# A nanobody against an archaeal tRNA methyltransferase

A valine sits on one helix of this target, a small greasy spot with aspartates and a glutamate for neighbors. It belongs to an archaeal tRNA (cytidine(56)-2'-O)-methyltransferase, and our binder is a 123-residue nanobody that reaches it with its CDR3 loop.

Target sequence: MRPEITVVRLGHRQQRDKRITSHLGLTARAMGASHFVLCGDDDDKVLGTLVDVTETFGGHFTAEHHGKPLGYLRHFAKQGGQIVHLTMYGEDFESTTPKIPTDAPIAVVVGGAKVPGEIYKLANYNIAVGHQPHSEVAALALFLSELMGGVAGSEQFPGARLEVKPHPSGKVVIDHEEDSHTSQ

Starting nanobody: QVQLVESGGGLAKPGGSLRLSCVATGTIFRINPMGWYRQAPGKDRELVAEIFKNGSTNYADSVKGRFTISRDDAKNAVYLQMSDLKSEDTAVYYCNIRARVKVGGKMTPEDYWGQGTRVTVSS

The predicted pose of the binder on its target:
């Protein structure tokens, strides 16, 4: 069973974190999350990138900015959702991930430079992908792969304009909106 | 909230010309495509012309060579230059855009339509 996944990015700094936050959002989408919540600076370029990719490559992925991360997460919990906080200080993800209920929505929280202690208390699970410092994007990808049983397949991305076809020696892309030679 | 303001319709004689304008207002992050549709009495709404951000265009066969669409991204405006007008061009013309907007923090593309401007071509 594949639960509905929201990825929540804390502490985004527009001038410093554009690339890492964009990569987090793109990874969330590619791994099968349905929603991305940007906290910290309201960065329309990051949000626009995620919308552009969703329009081009399909799926029902949505993105938003929310200025009050604790309020968002408390509401998410009140609605019956599970909160997972990815932190190197948490419990090992391989042994802990099977314990997460998959019959309710899950919010996966990825911190910034400083995470309020309240997040640790609010989370149903504080989970580490290893206990060494490394990339938050890697932590997200490995955790989502463990939770979801692998990378999302093409069936999760309906309505794509561009569809990549696996090929052993080249780039093969189908453009589903290509038509007459008189336009474009 | 996005609003479309159309202008330039009216009465023309066969062979005459009209220029339609449409300006989108509101907080808009991207518009692609922009276009014009028309609806004659008793008929379905049909595409007349559309223009993409990269400049490519698509025209209905019935207007090719007579109508020219253009856009001005600085003004969020789209124009339809109609030449060699025929009685068959009589219709209400609607501006249509697909605009990326943000509502409650959520960024999504949406379709917007003008209220329409009437074009009447009569001898």
């Amino acid at each position: 069973m594949r639960p509905e996944i929201t990825v929540v990015r804390l502490g985004h700094r527009q001038q410093r974190d554009k690339r890492i936050t964009s990569h987090l959002g793109l990874t969330a989408r590619a791994m099968g999350a349905s929603h991305f919540v940007l906290c910290g600076d309201d960065d329309d370029k990051v949000l626009g990138t995620l919308v552009d990719v969703t329009e081009t490559f399909g799926g029902h992925f949505t993105a938003e900015h929310h200025g009050k991360p604790l309020g968002y997460l408390r509401h998410f919990a009140k609605q019956g959702g599970q909160i997972v906080h990815l932190t190197m200080y948490g419990e090992d993800f391989e042994s802990t991930t099977p314990k997460i209920p998959t019959d309710a929505p899950i919010a996966v929280v990825v911190g910034g430079a400083k995470v309020p202690g309240e997040i640790y208390k609010l989370a149903n699970y504080n989970i580490a992908v290893g206990h060494q410092p490394h990339s938050e994007v890697a932590a997200l990808a490995l955790f989502l792969s463990e939770l979801m049983g692998g990378v999302a397949g093409s069936e999760q991305f309906p309505g794509a304009r561009l569809e990549v076809k696996p090929h052993p020696s080249g780039k093969v892309v189908i453009d589903h909106e290509e038509d007459s030679h008189t336009s474009q | 909230q996005v609003q479309l303001v159309e202008s330039g319709g009216g009465l023309a004689k066969p062979g005459g010309s009209l220029r339609l304008s449409c300006v989108a207002t509101g907080t808009i992050f991207r518009i692609n495509p922009m276009g014009w549709y028309r609806q004659a009495p008793g008929k379905d709404r049909e595409l007349v012309a559309e223009i993409f951000k990269n400049g490519s265009t698509n025209y209905a066969d019935s207007v090719k060579g007579r109508f020219t669409i253009s856009r001005d991204d600085a003004k969020n405006a789209v124009y339809l230059q109609m030449s060699d007008l025929k009685s068959e061009d009589t219709a209400v013309y609607y501006c249509n855009i697909r605009a990326r907007v943000k509502v409650g923090g959520k960024m999504t593309p949406e379709d917007y339509w003008g209220q329409g401007t009437r074009v009447t071509v009569s001898s």

All structures and binding outcomes here are computed by a model, with nothing measured at the bench. Residues are numbered sequentially along each chain, with no antibody numbering scheme.

The valine is the target's V51, and the binder's M107 and P109 rest against it. Around it, the binder's R30, R100 and K102 pair with acids, while CDR3 backbone hydrogen-bonds to a target strand at A63 and H65. Each trial makes one or more swaps in the reference, the best nanobody so far, beginning with the starting design.

## 1. K102->I and M107->D

With K102->I and M107->D, predicted binding is weaker. In the reference, K102 forms salt bridges with the target's D42 and D44, while M107 lies against D44, L47 and V51. Isoleucine cannot pair with acids, and aspartate brings negative charge to a greasy patch with an acidic rim. Either could be responsible, and the model cannot place the variant with confidence.

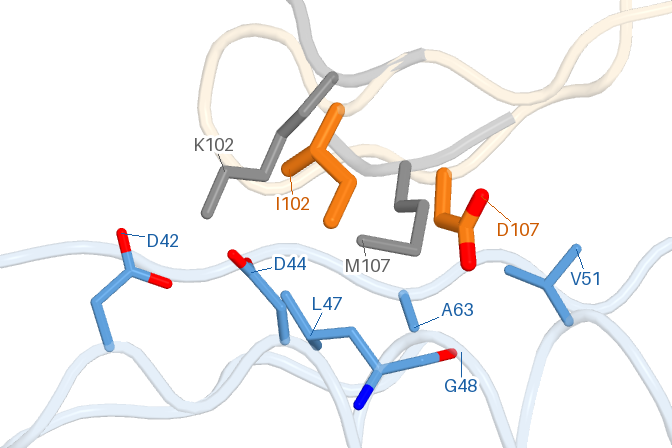
M107->D and K102->I laid onto the earlier pose near D42, D44, L47 and V51, with old side chains gray, new ones orange and target residues blue. Only one of the repeated predictions is pictured each time, with dashes for its possible hydrogen bonds; the text goes by what most predictions agree on, which may be fewer bonds.

## 2. S56->P, T57->A and M107->L

Combining S56->P, T57->A and M107->L weakens predicted binding. No reliable pose emerges. S56 and T57, in CDR2, have no steady target contact to lose. Leucine is hydrophobic but branched, and may fit the target's L47 and V51 less well than flexible methionine. Proline could also distort CDR2, so the cause stays open.

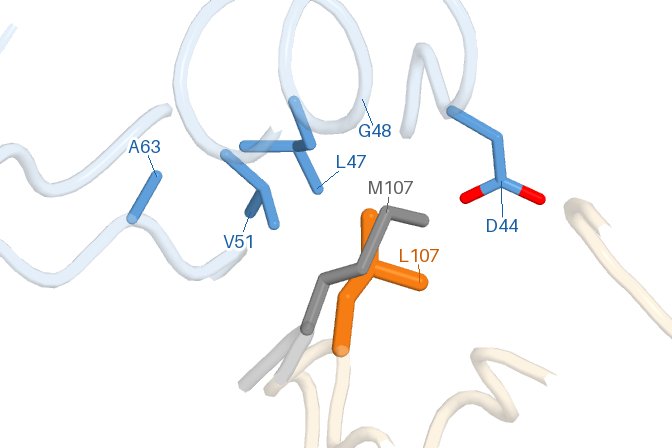
M107->L beside the target's D44, L47, G48, V51 and A63.

## 3. F29->I, T57->S and G104->H

After F29->I, T57->S and G104->H, predicted binding is about the same. F29 leans on the target's D44, a contact that isoleucine does not keep. Position 57 has no steady partner either way, and H104 only grazes the target's H65, much as glycine grazes E64 and H65. These positions seem to bear little load in this design. The reference stays.

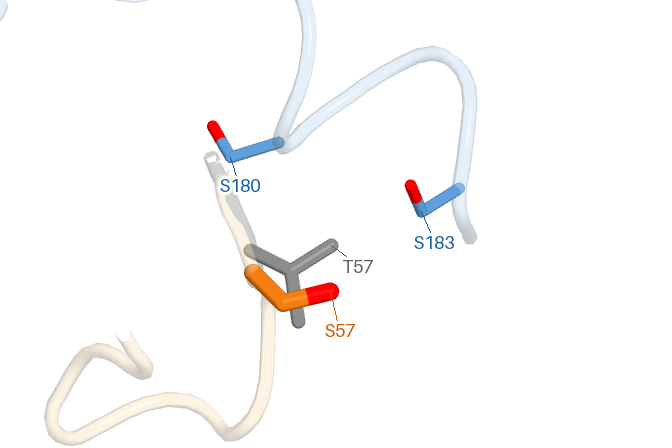
T57->S near the target's S180 and S183, with the old binder laid onto the new pose.

## 4. P109->T

P109->T alone gives weaker predicted binding. The proline ring sits against the target's V51 and E55, and it also restricts the CDR3 backbone. Threonine is more polar and leaves the chain freer, so it may give up both the fit and the loop's shape. The variant's position on the target is uncertain.

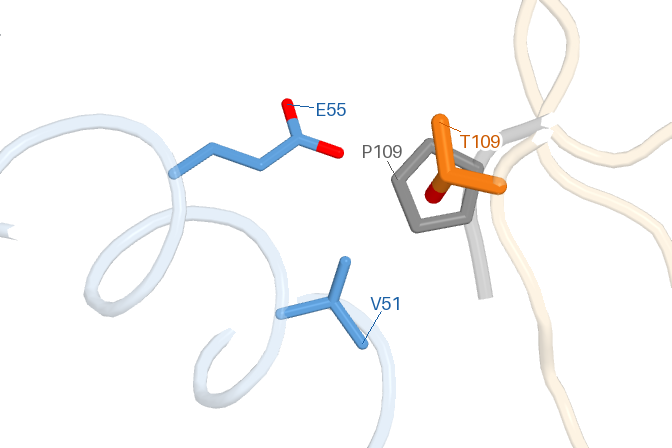
P109->T laid onto the earlier pose, next to the target's V51 and E55.

## 5. R100->Y and G104->K

The pair R100->Y and G104->K comes out weaker in predicted binding. R100 lies over the target's G48 and makes a salt bridge with D52. Tyrosine removes the charge and sets a broad, rigid ring beside the helix, while lysine at 104 might bend the loop differently from glycine. With no dependable pose, we cannot tell which matters.

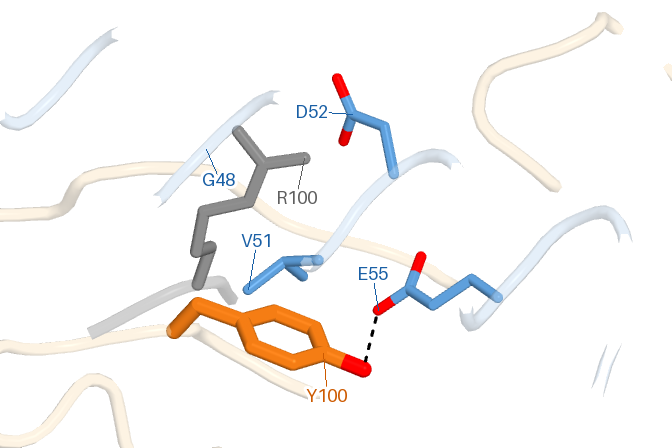
R100->Y beside the target's G48, V51, D52 and E55.

## 6. K102->Y

Predicted binding weakens with the single swap K102->Y. The model no longer settles on a pose. Lysine's positive tip pairs with the target's D42 and D44, which a neutral ring cannot do. Isoleucine in trial 1 also lacks that charge, but here the position is tested by itself, making a good case that this acidic pair favors a cation.

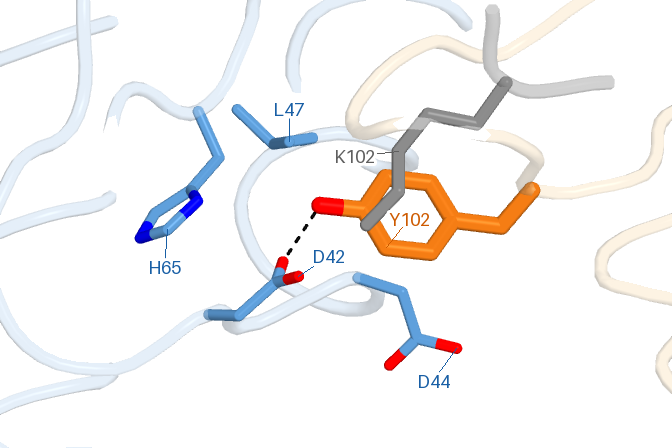
K102->Y near the target's D42, D44, L47 and H65.

## 7. G105->N, M107->D and P109->F

Together, G105->N, M107->D and P109->F make predicted binding weaker. The backbones of G105 and M107 hydrogen-bond to the target's H65 and A63, while M107 and P109 cover V51. Adding a side chain at 105, a charge at 107 and bulk at 109 could upset this whole stretch. The modelled complex is too uncertain to show how.

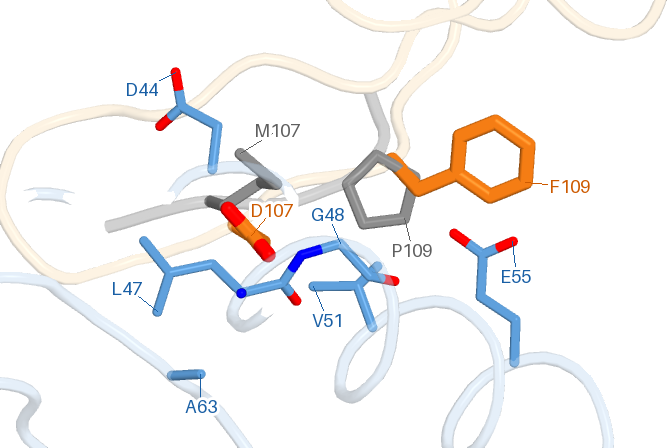
M107->D and P109->F laid onto the earlier pose, by the target's L47, V51, E55 and A63.

## 8. G105->S and K106->N

For G105->S with K106->N, the prediction is weaker binding. Neither new residue can be located reliably. In the reference, G105 bonds to the target's H65 through its backbone, and K106 stretches across T62 and E64. Serine may disfavor a backbone shape that glycine adopts easily, and asparagine is probably too short to cover the same surface as lysine.

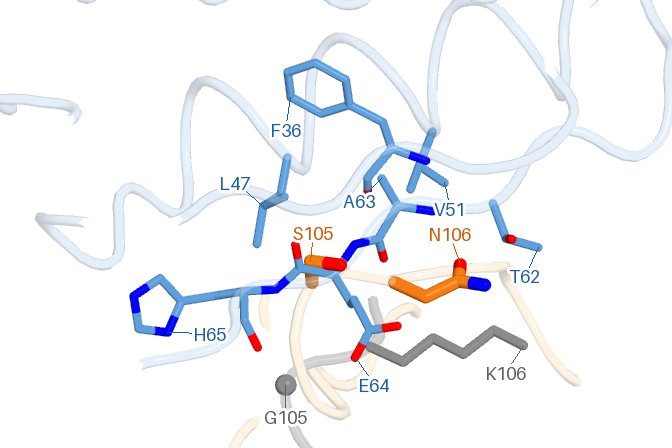
G105->S and K106->N laid onto the earlier pose, along the target's T62, A63, E64 and H65.

## 9. R100->L

R100->L makes predicted binding stronger. Arginine's contacts with the target's G48 and D52 give way to leucine nestling against V51. Elsewhere, the binder's F29 gains contact with K45 and G48, and its R30 gains a salt bridge with E55.

A compact hydrophobic side chain by the valine seems worth more than the lost salt bridge, perhaps partly because CDR1 settles closer. Tyrosine, tried with another swap in trial 5, may be too large for this. L100 goes into the new reference.

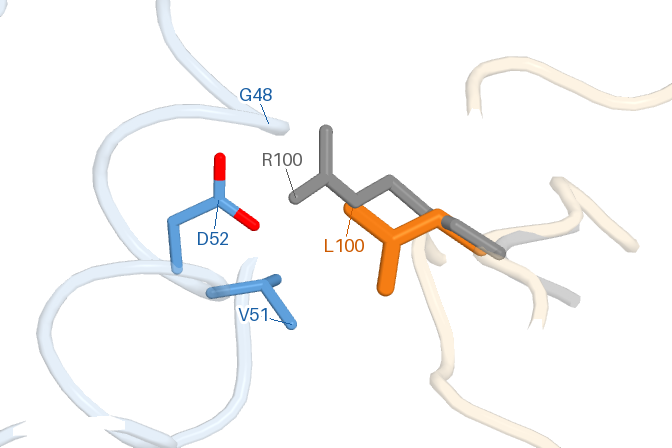
R100->L beside the target's G48, V51 and D52.

## 10. T57->S, Y59->F and R98->N

A variant carrying T57->S, Y59->F and R98->N is predicted to bind more weakly. It has no convincing pose. In the current reference, R98 forms a salt bridge with the target's E55, Y59 just brushes Q184, and T57 has no steady contact. Losing the charge at 98 is the likeliest explanation, though that swap is not isolated.

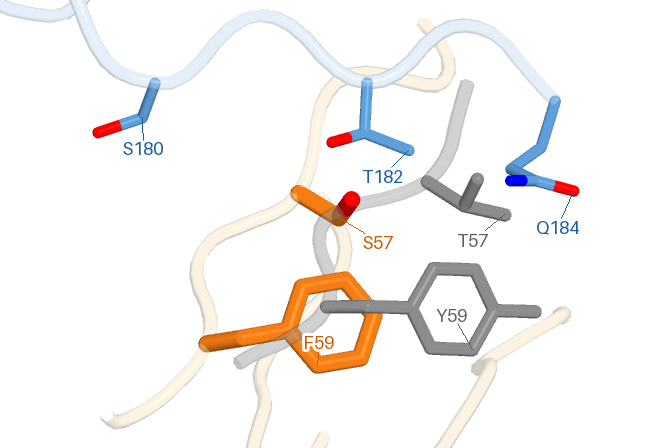
T57->S and Y59->F near the target's S180, T182 and Q184.

## 11. F29->I, G105->D and P109->D

With F29->I, G105->D and P109->D, predicted binding is much weaker. The model cannot seat this variant reliably. The aspartates bring negative charge to an acidic surface, replacing the glycine that bonds to the target's H65 and the proline against V51 and E55. F29->I was tolerated in trial 3, but F29 now touches D44, K45 and G48, so it may matter more.

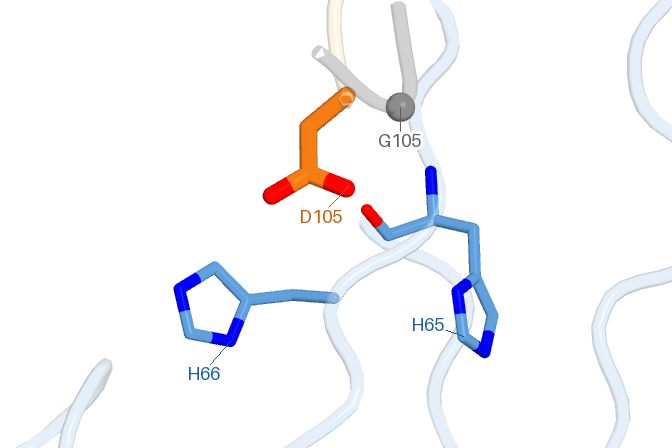
G105->D laid onto the earlier pose, next to the target's H65 and H66.

## 12. F52->H and N58->I

F52->H and N58->I together weaken predicted binding sharply. Both original CDR2 residues rest on H181, near the end of the target chain. A smaller, more polar ring at 52 and a branched hydrophobe at 58 may spoil that fit. These contacts alone hardly explain so large a drop, and there is no trustworthy pose to consult.

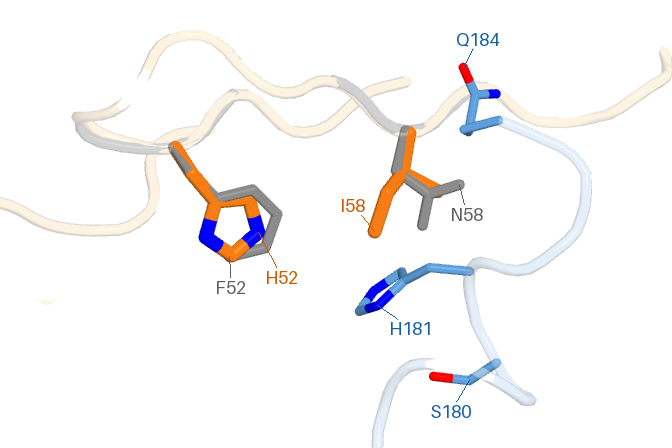
N58->I and F52->H laid onto the earlier pose, near the target's S180, H181 and Q184.

## 13. K106->I

On its own, K106->I leaves predicted binding far weaker. The pose becomes uncertain. K106 lies across the target's T62 and E64, between the residues whose backbones grip that strand. Like asparagine in trial 8, isoleucine is shorter and uncharged. Lysine's reach probably matters, and its charge may help near E64 even without a salt bridge.

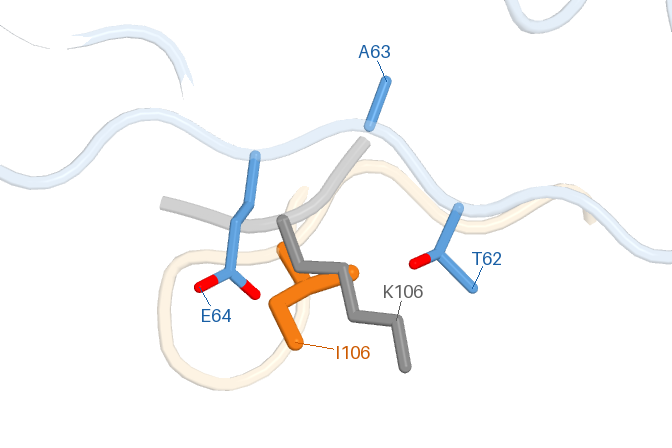
K106->I laid onto the earlier pose, over the target's T62, A63 and E64.

## 14. F52->R and S56->R

Predicted binding is stronger with F52->R and S56->R. The binder's position 52 trades contact with the target's H181 for a salt bridge to E177, and also lies against R161. Position 56, previously without a steady partner, now pairs with D175 and E178. Elsewhere, the binder's R30 loses its bridge to E55.

Both arginines come close to the target's positive R161, but the surrounding acids apparently outweigh the repulsion. The two swaps join L100 in the reference.

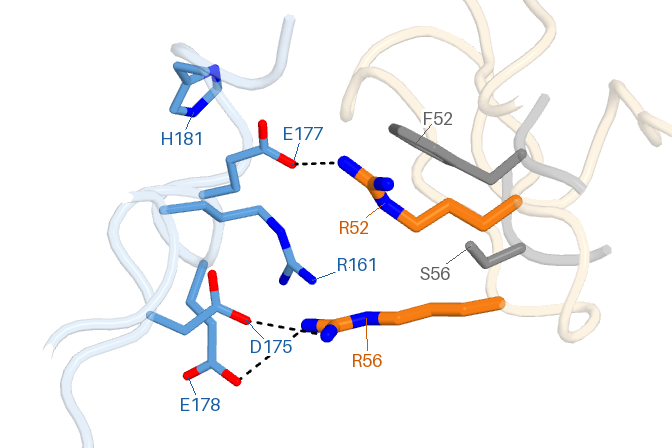
S56->R and F52->R among the target's R161, D175, E177, E178 and H181.

## 15. R56->H and P109->S

Making R56->H and P109->S weakens predicted binding. Histidine, shorter and mostly neutral, loses the salt bridges to the target's D175 and E178. Serine hydrogen-bonds to E55 but no longer packs against it or V51, and the binder's F29 slips off G48. The new hydrogen bond does not seem to repay these losses.

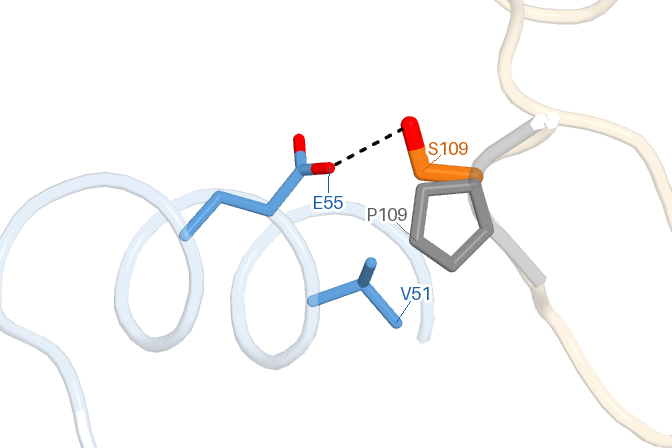
P109->S beside the target's V51 and E55.

## 16. R52->S, L100->N and M107->S

The trio R52->S, L100->N and M107->S is far weaker in predicted binding. No clear pose survives. In the reference, R52 pairs with the target's E177, L100 covers G48 and V51, and M107 spans D44, L47, G48 and V51. Small polar replacements remove a charge and much of the hydrophobic cover at once, so no single swap can be blamed.

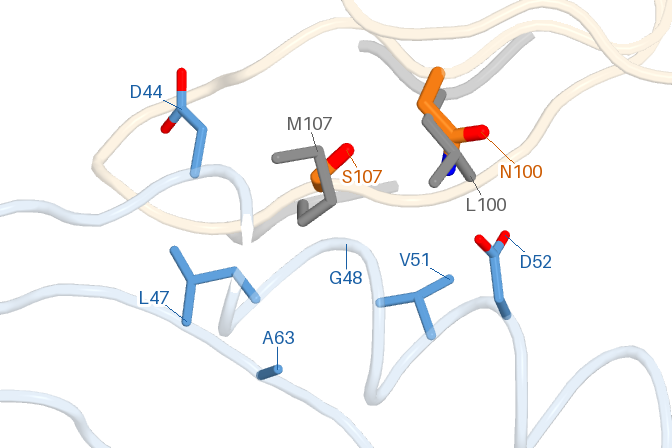
M107->S and L100->N laid onto the earlier pose, by the target's L47, G48, V51 and D52.

## 17. G104->N and K106->I

G104->N with K106->I is expected to bind more weakly. Position 104 has no steady contact before or after. I106 still touches the target's E64 but loses T62, and the binder's M107 loses G48. This supports the idea from trial 13 that lysine's length matters. The drop is smaller here, though both the reference and position 104 differ.

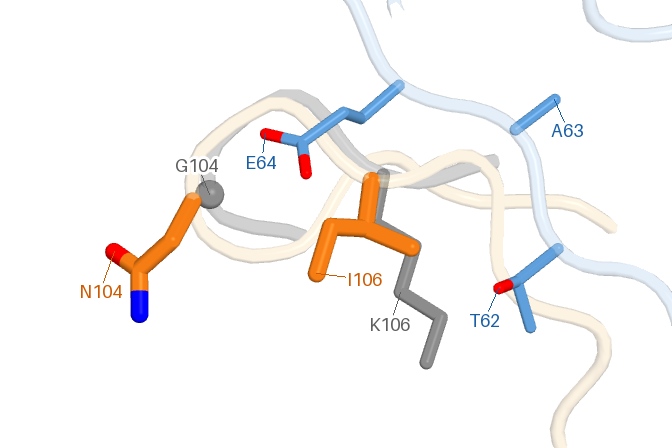
K106->I and G104->N near the target's T62, A63 and E64.

## 18. F29->Y, R30->K and P33->V

F29->Y, R30->K and P33->V strengthen predicted binding. Y29 keeps contact with the target's D44 but not K45 or G48, and K30 preserves the salt bridge with D52. Position 33 has no steady contact either way, yet its neighbor N32 gains a hydrogen bond to D52. Replacing proline may free CDR1 to make that bond, but the swaps are not tested separately. All three are kept.

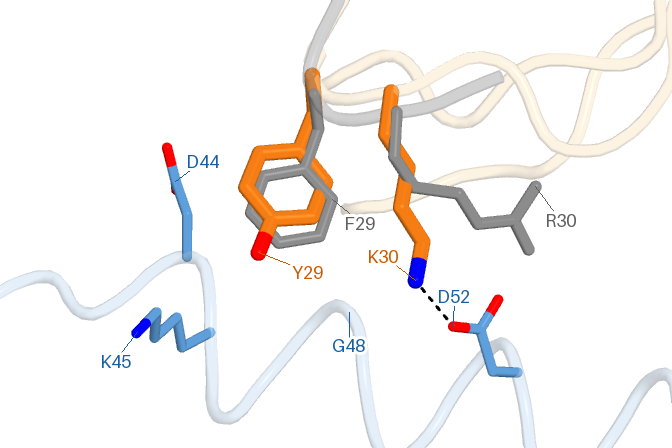
F29->Y and R30->K beside the target's D44, K45, G48 and D52.

## What this target wants

The best design comes from trial 18 and carries F29->Y, R30->K, P33->V, F52->R, S56->R and R100->L. Its predicted binding is far stronger than that of the starting nanobody, and the model is moderately confident of the interface.

Final nanobody: QVQLVESGGGLAKPGGSLRLSCVATGTIYKINVMGWYRQAPGKDRELVAEIRKNGRTNYADSVKGRFTISRDDAKNAVYLQMSDLKSEDTAVYYCNIRALVKVGGKMTPEDYWGQGTRVTVSS

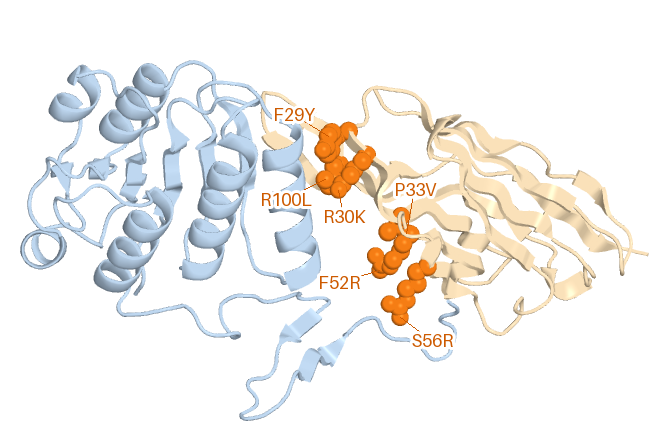
The final complex, with the target pale blue, the binder pale orange and side chains that differ from the start as orange spheres.

The predictions favor hydrophobic cover over the target's V51 and nearby L47 and G48, supplied by leucine at binder position 100, methionine at 107 and proline at 109. Along the target's T62 to H65 strand, they favor keeping glycine at 105, a long lysine at 106, and the backbone hydrogen bonds from 105 and 107.

Around that center, they favor positive side chains facing acids: the binder's K102 toward D42 and D44, K30 toward D52 with help from N32, and R52 toward E177. R56 arrives with R52, but its salt bridges are absent from the final model and both remain near the target's R161, so its role is less certain.

The swaps to avoid, by these predictions, are those that add acids to CDR3, remove the lysines at 102 or 106, or put small polar residues over the target's V51. Salt bridges are not all worth keeping, though: at binder position 100, a leucine against the valine gives stronger predicted binding than an arginine paired with an acid.